# Fitting a nanobody to a Pseudomonas acyl carrier protein

The surface our nanobody covers is a mostly helical patch on an acyl carrier protein from Pseudomonas, where leucines, isoleucines and a phenylalanine lie among charged and polar side chains.

Target sequence: MNREEIRQKVFDALGIILVDKSAIQDDATFVDLTLDDDDIERFFLALEEAFDFTLPEAIRRQAIARPEQFALHRIIELIFLLQEAKKGSAKPGGETGHQH

Starting nanobody sequence: QVQLVESGGGLVQAGGSLRLSCAASGLTRSIGLMAWFRRAPGKEREFVAAIHLVLGFTYYADSVKGRFTISRDHAKNTVSLQMNSLRPEDTAVYYCAAVGIGSTDYDDIEEQAKYWGQGTRVTVSA

Modelled complex:
Amino acid sequence: MNREEIRQKVFDALGIILVDKSAIQDDATFVDLTLDDDDIERFFLALEEAFDFTLPEAIRRQAIARPEQFALHRIIELIFLLQEAKKGSAKPGGETGHQH
Amino acid sequence: QVQLVESGGGLVQAGGSLRLSCAASGLTRSIGLMAWFRRAPGKEREFVAAIHLVLGFTYYADSVKGRFTISRDHAKNTVSLQMNSLRPEDTAVYYCAAVGIGSTDYDDIEEQAKYWGQGTRVTVSA
């Protein structure tokens, strides 16, 4: 899934949560979107289901504590890189490194 | 296949400042989080600060909050630790560590880190 497809799914998930969708844009933070703690949890659950990943608890706690640090374009990039990591997660054939 | 190289260590007087850098090379897109740890003489290695390379959030050990700042230099695949108001108890070897992007557990960064630098020595004189 390319970044534009991920972006659209992320924006759609927010559209279900938010009454006013006009604030949804790439550089919007959770503060700009006026997400309360419940909204943030609902959003993360929707993303986990839509993209089949598990968000680390530390990230979840940070989003609640410091929502101004969480912009949508960064979340889109995280999902993209996680999907790329899954595609490339087939192990190479064992260790190849030289060590001393 | 990630290599981490720390730099910027040295001797500084108490109350002074120092900036450490950690340069990452290799498969750097595979890194999700980078952190600084330190080991004082005769002590266990302890967490100092971390930054998530994609989400951008940071967090700090209580002992360094307000004095140290971790940041990312996008131009050079480096993470920096700005250390202000240094104290003699900050004397240690400082290590850079990296956790993979696919890790779902950031509760124990030391255990989850796959890559470590060799360290840079910081000495804070009274």
């Amino acid at each position: 899934m390319n970044r534009e497809e991920i972006r659209q799914k992320v924006f759609d998930a927010l559209g279900i949560i938010l009454v006013d969708k006009s604030a949804i844009q790439d550089d919007a933070t959770f503060v700009d979107l006026t997400l309360d703690d419940d909204d943030i949890e609902r959003f993360f659950l929707a993303l986990e289901e839509a993209f089949d990943f598990t968000l680390p608890e530390a990230i979840r706690r940070q989003a609640i504590a410091r929502p101004e640090q969480f912009a949508l374009h960064r979340i889109i990039e995280l999902i993209f890189l996680l999907q790329e990591a899954k595609k490339g997660s087939a192990k190479p054939g064992g260790e190849t490194g030289h060590q001393h | 296949q990630v290599q981490l190289v720390e730099s910027g260590g040295g001797l500084v007087q108490a109350g002074g400042s120092l900036r450490l850098s950690c340069a990452a090379s290799g498969l750097t897109r595979s890194i999700g989080l980078m952190a600084w740890f330190r080991r004082a003489p005769g002590k266990e290695r302890e967490f100092v600060a971390a930054i998530h390379l994609v989400l951008g959030f940071t967090y700090y050990a209580d002992s360094v909050k307000g004095r140290f700042t971790i940041s990312r230099d996008h131009a050079k695949n480096t993470v920096s630790l700005q250390m202000n108001s240094l104290r003699p108890e900050d004397t240690a070897v400082y290590y850079c560590a990296a956790v993979g992007i696919g890790s779902t557990d950031y509760d124990d960064i030391e255990e989850q880190a796959k890559y470590w630098g060799q360290g840079t020595r910081v000495t804070v004189s009274a």

Every structure and every effect on binding here comes from computation, not from experiment. Residues are numbered sequentially along each chain, without an antibody numbering scheme.

At the start, the binder's CDR2 loop sets Val54, Leu55 and Phe57 against the target around Ile59, Phe70 and Leu78. From CDR3, Ile101 meets target Leu78, Thr104 and Tyr106 lie along the target from Thr54 to Ile59, and Asp107 forms a salt bridge with target Arg61. Each candidate makes one or more swaps in the template, the best design so far.

## 1. V54I, T104D and Y106D

Could V54I, T104D and Y106D together strengthen binding?

Prediction: No, they likely weaken it.

The binder shifts, and Ile54 keeps its backbone hydrogen bond to target Arg74 while also reaching Leu81. Asp104 loses threonine's contact with target Thr54, and Asp106 trades ring packing on target Pro56 and Ile59 for contact with Ala58 and a salt bridge to Arg61. The lost packing may outweigh these gains, but no single swap can be blamed.

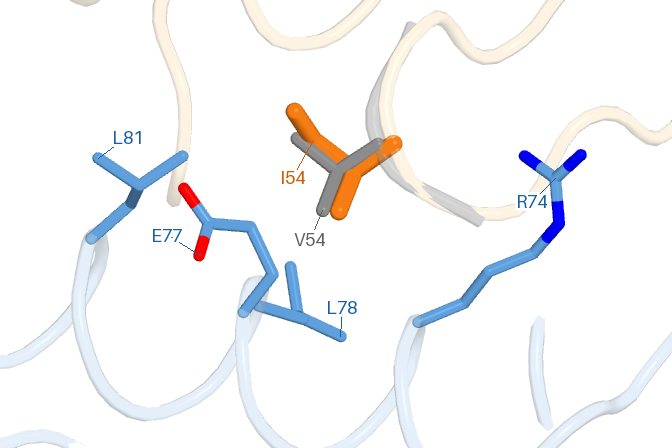
V54I is shown beside target Arg74, Glu77, Leu78 and Leu81, with the old side chain gray, the new one orange and target residues blue. These views use one predicted model apiece and draw its polar contacts as dashes; some don't hold up in repeat predictions, and the text doesn't count them.

## 2. I101A

How would you rate I101A: helps, hurts or neutral?

Prediction: It hurts badly.

Ile101 in CDR3 rests against target Leu78, and with alanine the binder has no reliable placement. A lone methyl group is probably too short to reach that leucine.

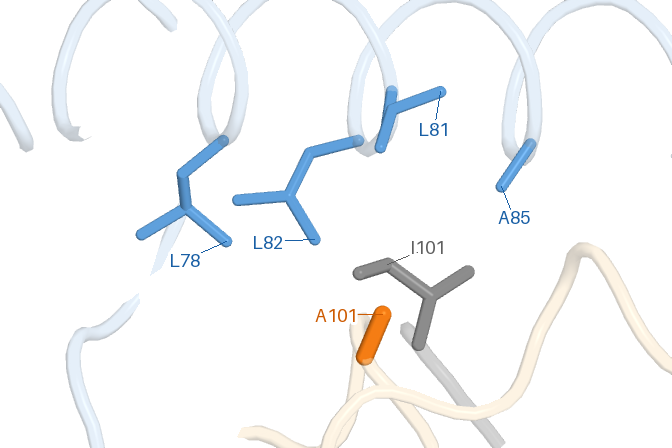
I101A is shown with target Leu78, Leu81, Leu82 and Ala85.

## 3. L55I, F57Y and I101D

Does the candidate with L55I, F57Y and I101D retain less affinity than the template?

Prediction: Yes, far less.

The original side chains all make nonpolar contacts, between them covering target Ile59, Phe70, Ile75 and Leu78. The swaps move a branch point, add a hydroxyl and introduce a charge, and no convincing complex emerges. Any of them could contribute.

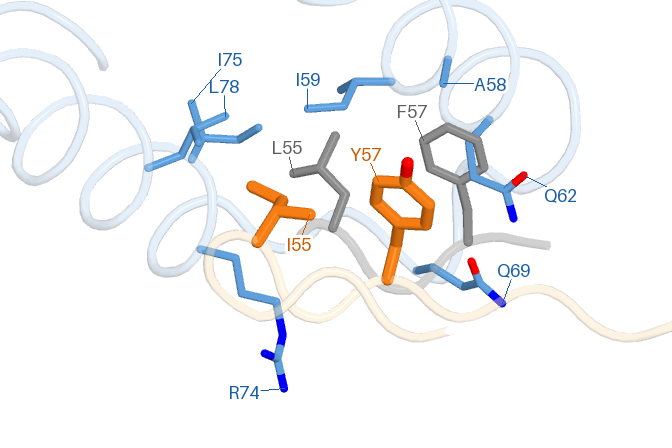
L55I and F57Y appear with target Ile59, Gln62, Arg74, Ile75 and Leu78.

## 4. L55E

Could L55E tighten the binder's hold on the target?

Prediction: No, it likely loosens it greatly.

The binder's Leu55 nestles among target Ile59, Arg74, Ile75 and Leu78. With glutamate, the binding geometry becomes uncertain. Burying a carboxylate among these greasy side chains probably costs more than the nearby arginine can repay.

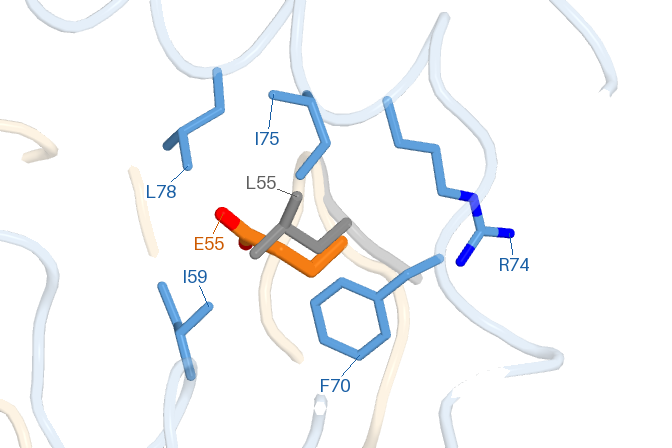
L55E is drawn among target Ile59, Phe70, Arg74, Ile75 and Leu78.

## 5. L55F

Is L55F helpful, harmful or neutral?

Prediction: Helpful, and this candidate becomes the template.

Phe55 keeps leucine's partners and adds target Phe70, suggesting that the larger ring fills the hydrophobic pocket more completely. The binder also resettles: His52 meets target Ile59, Tyr106 meets target Ala58, and Val54 moves its packing from target Glu77 to Arg74.

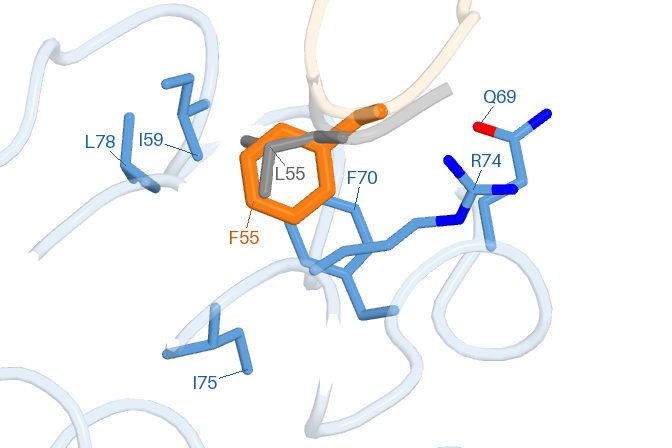
L55F is drawn among target Ile59, Phe70, Arg74, Ile75 and Leu78.

## 6. G102T

Does the G102T candidate hold less affinity than the template?

Prediction: No, it holds more, so Thr102 is carried forward.

Gly102 in CDR3 only grazes target Leu82, and threonine just brushes Leu82, Ala85 and His100. Such faint contacts do not explain the gain. Replacing a flexible glycine might steady the loop, though that is conjecture.

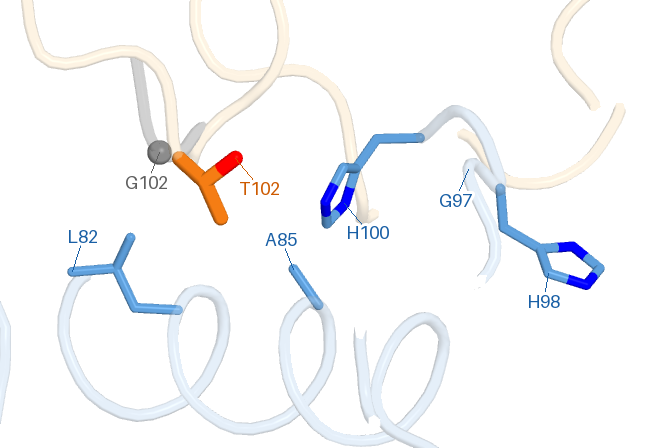
G102T appears with target Leu82, Ala85 and His100.

## 7. I101V, T104D and Y106D

Could I101V, T104D and Y106D boost binding?

Prediction: No, they likely reduce it sharply.

In the template, Ile101 touches target Leu78 and Leu82; in the shifted complex, Val101 touches Leu81 and Leu82. Asp104 lies against target Glu57, while Asp106 pairs with target Arg61 but gives up tyrosine's packing on Pro56, Ala58 and Ile59. Lost nonpolar contact is a plausible cause, without pointing to one swap.

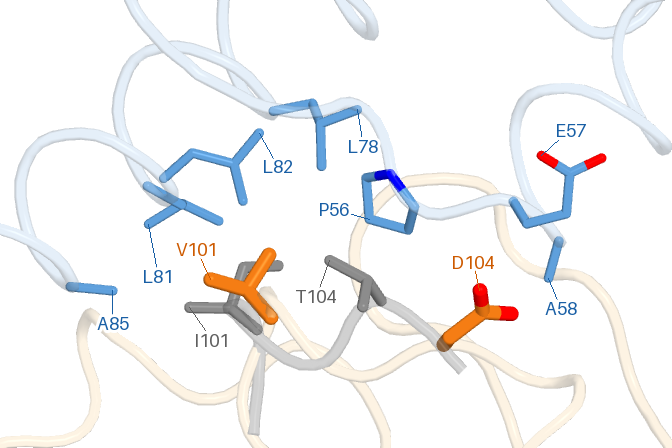
I101V and T104D are shown with target Pro56, Glu57, Leu78, Leu81 and Leu82.

## 8. T104D

How would you rate T104D alone: helps, hurts or neutral?

Prediction: About neutral, so the template stays.

Thr104 leans on target Thr54, whereas Asp104 hydrogen-bonds to the target backbone at Glu57 and, through its own backbone, at Ala58. Elsewhere, Phe57 gains target Gln69 and Tyr106 loses target Pro56. The gains and losses seem to cancel.

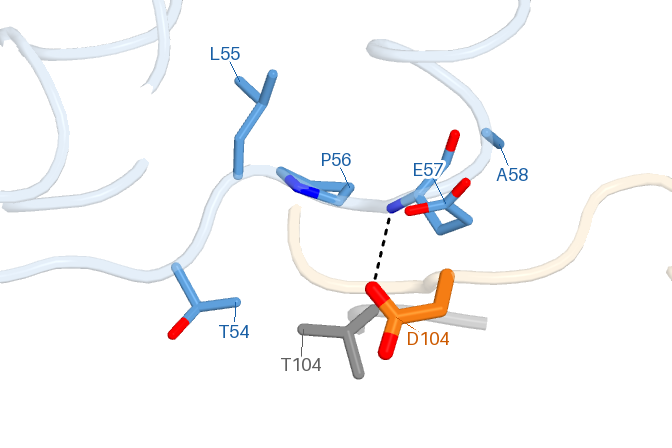
T104D appears beside the target stretch from Thr54 to Ala58.

## 9. F55M

Does F55M leave the binder with less affinity than the template?

Prediction: Yes, it retains less.

Met55 still reaches target Phe70, Arg74 and Leu78 but lets go of Ile59 and Ile75. Methionine is hydrophobic too, yet its slim, flexible chain apparently fills this pocket less well than a broad ring.

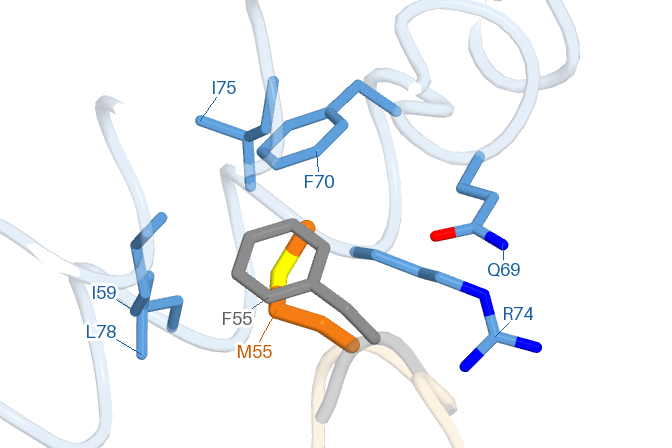
F55M is shown among target Ile59, Phe70, Arg74, Ile75 and Leu78.

## 10. H52V, V54D and I101L

Could H52V, V54D and I101L improve affinity?

Prediction: No, they likely lower it steeply.

In the template, His52 touches target Ile59, while Val54 and Ile101 share target Leu78. The candidate cannot be placed with confidence. A charge beside that leucine, a smaller residue at 52 or different branching at 101 could each disturb the fit.

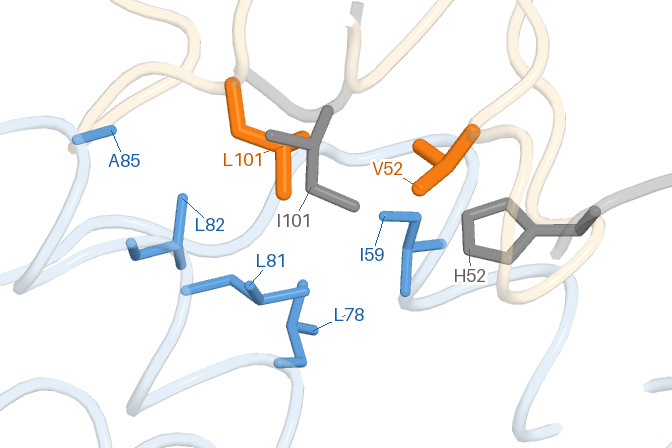
I101L and H52V appear with target Ile59, Leu78, Leu81 and Leu82.

## 11. R29S

Does R29S help, hurt or make no difference?

Prediction: It makes little difference, and the template is unchanged.

Arg29 in CDR1 rests on target Leu81 and forms a salt bridge with Glu84, but also sits near the like charge of target Arg3. Serine only skims Leu81, and Tyr106 loses target Pro56. Relief from repulsion may offset the lost contacts.

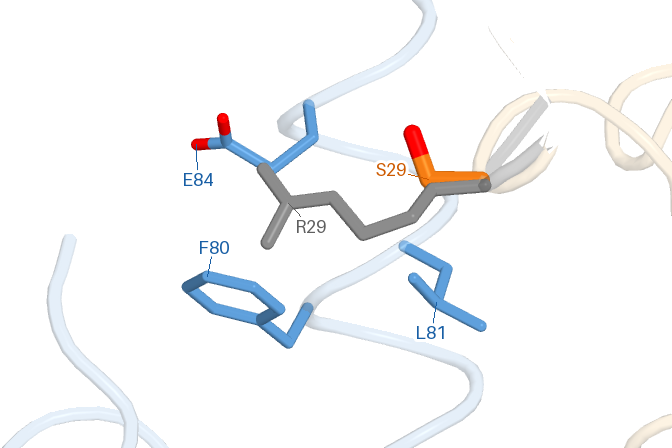
R29S is drawn with target Phe80, Leu81 and Glu84.

## 12. F57N

Does the F57N candidate retain less affinity than the template?

Prediction: Yes, it retains less.

Phe57 in CDR2 spans target Ile59, Gln62 and Phe70. The small, polar asparagine keeps only Gln62, which suggests that the ring's value lies in covering its hydrophobic partners.

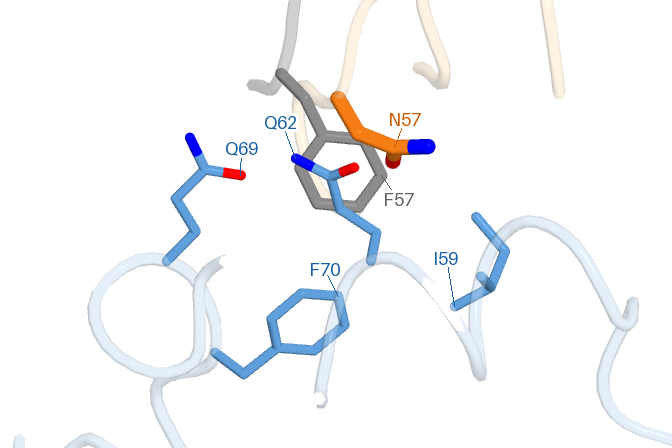
F57N is shown with target Ile59, Gln62, Gln69 and Phe70.

## 13. F57R

Could F57R strengthen binding?

Prediction: No, it likely weakens it severely.

With arginine, no dependable arrangement of the complex is found. The side chain is long, but it would probably bring a charge to where the binder's ring covers target Ile59 and Phe70.

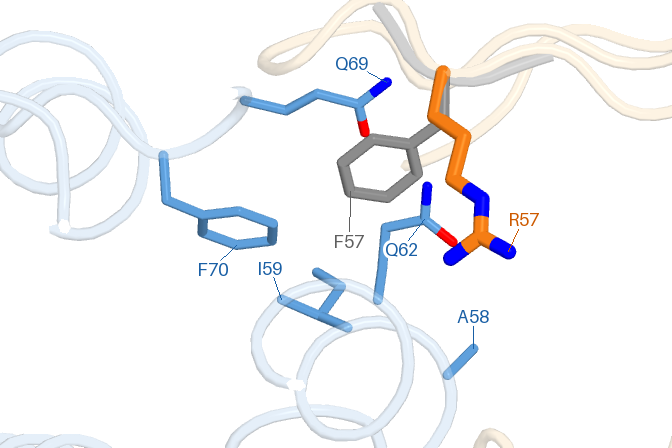
F57R, laid onto the earlier design's pose, appears with target Ile59, Gln62, Gln69 and Phe70.

## 14. I101M

How would you rate I101M: helps, hurts or neutral?

Prediction: It hurts a great deal.

Met101 keeps target Leu82 and picks up Leu81 but loses Leu78, just as valine does in candidate 7. Together with the alanine result, this suggests that isoleucine's particular shape against Leu78 matters beyond its hydrophobicity.

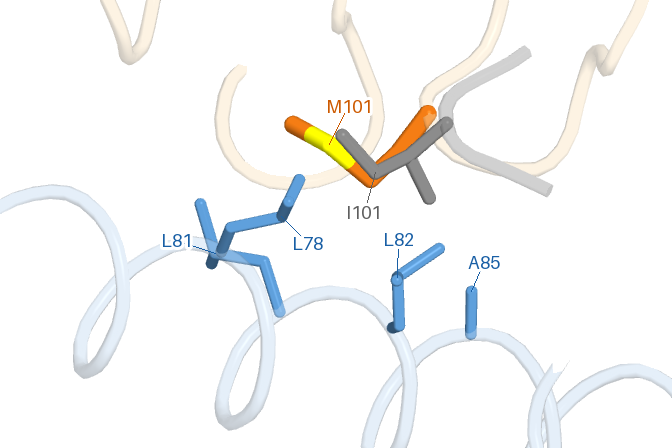
I101M is drawn with target Leu78, Leu81, Leu82 and Ala85.

## 15. R29S, S103A and T104D

Do R29S, S103A and T104D leave less affinity than the template has?

Prediction: No, the candidate holds more and becomes the template.

Ser29 again sheds both arginine's salt bridge and its like-charge neighbor, and Asp104 again bonds to the target backbone at Glu57 and Ala58. Ala103, like serine before it, hardly reaches target Pro56. As the binder shifts, Val54 regains target Glu77 and Tyr106 leaves target Pro56 and Ile59.

R29S and T104D are each about neutral alone, and S103A is not tested alone. The gain could come from alanine or from the combination; the contacts do not settle it.

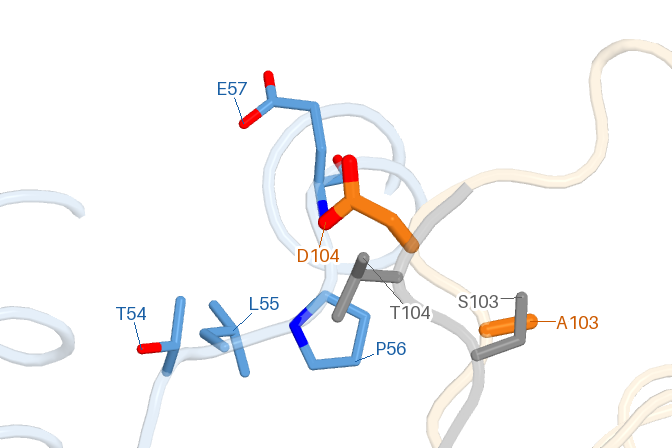
T104D and S103A appear beside target Thr54, Leu55, Pro56 and Glu57.

## 16. F55Y

Could F55Y boost the binder's affinity?

Prediction: No, it likely cuts it drastically.

Phe55 sits among target Ile59, Phe70, Arg74, Ile75 and Leu78. Tyrosine adds only a hydroxyl, yet the binder's position becomes uncertain. The pocket probably lacks either room or a hydrogen-bond partner for that group.

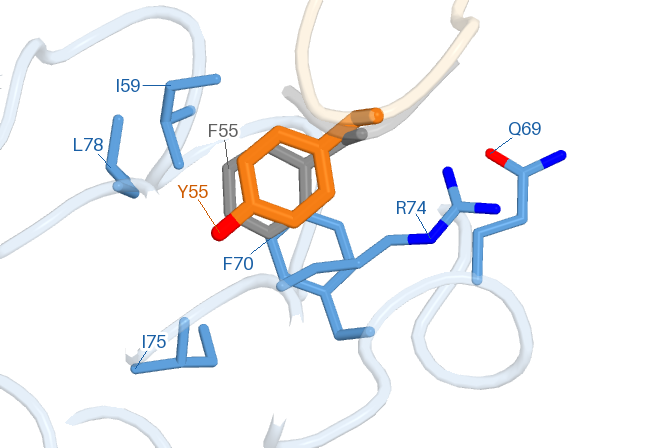
F55Y is shown among target Ile59, Phe70, Arg74, Ile75 and Leu78.

## What this target wants from a binder

The best design is candidate 15, which carries R29S, L55F, G102T, S103A and T104D. It is predicted to bind far better than the starting nanobody, with a confidently modeled interface.

Final sequence: QVQLVESGGGLVQAGGSLRLSCAASGLTSSIGLMAWFRRAPGKEREFVAAIHLVFGFTYYADSVKGRFTISRDHAKNTVSLQMNSLRPEDTAVYYCAAVGITADDYDDIEEQAKYWGQGTRVTVSA

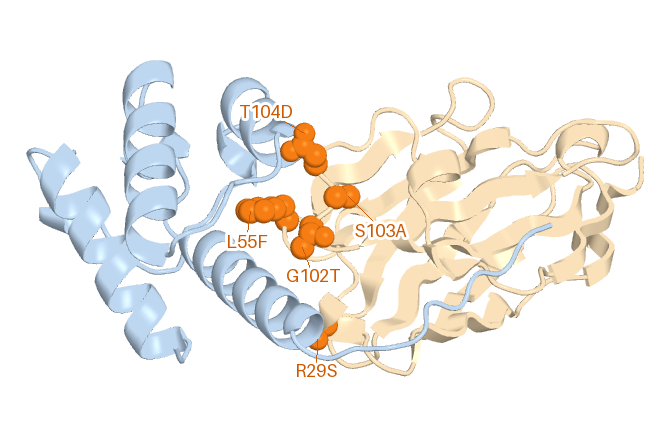
The whole final complex shows the target in pale blue, the binder in pale orange and the side chains that differ from the start as orange spheres.

The predictions favor a closely fitted hydrophobic core built on binder positions 55, 57 and 101. Phenylalanine does best at 55, in the pocket lined by target Ile59, Phe70, Ile75 and Leu78. Another phenylalanine at 57 covers target Ile59 and Phe70, and isoleucine at 101 sits against target Leu78.

Around that core, the favored design keeps Val54's backbone hydrogen bond to target Arg74 and Asp107's salt bridge to target Arg61. Threonine is preferred to glycine at 102, while Ser29, Ala103 and Asp104 earn their place as a set.

The predictions argue against charged or polar side chains at 55 and 57, methionine at 55 or 101, and alanine at 101. Candidates that replace Val54 or Tyr106 also fare worse, though always with other swaps present. In the core, the favored side chain is both nonpolar and shaped to fit.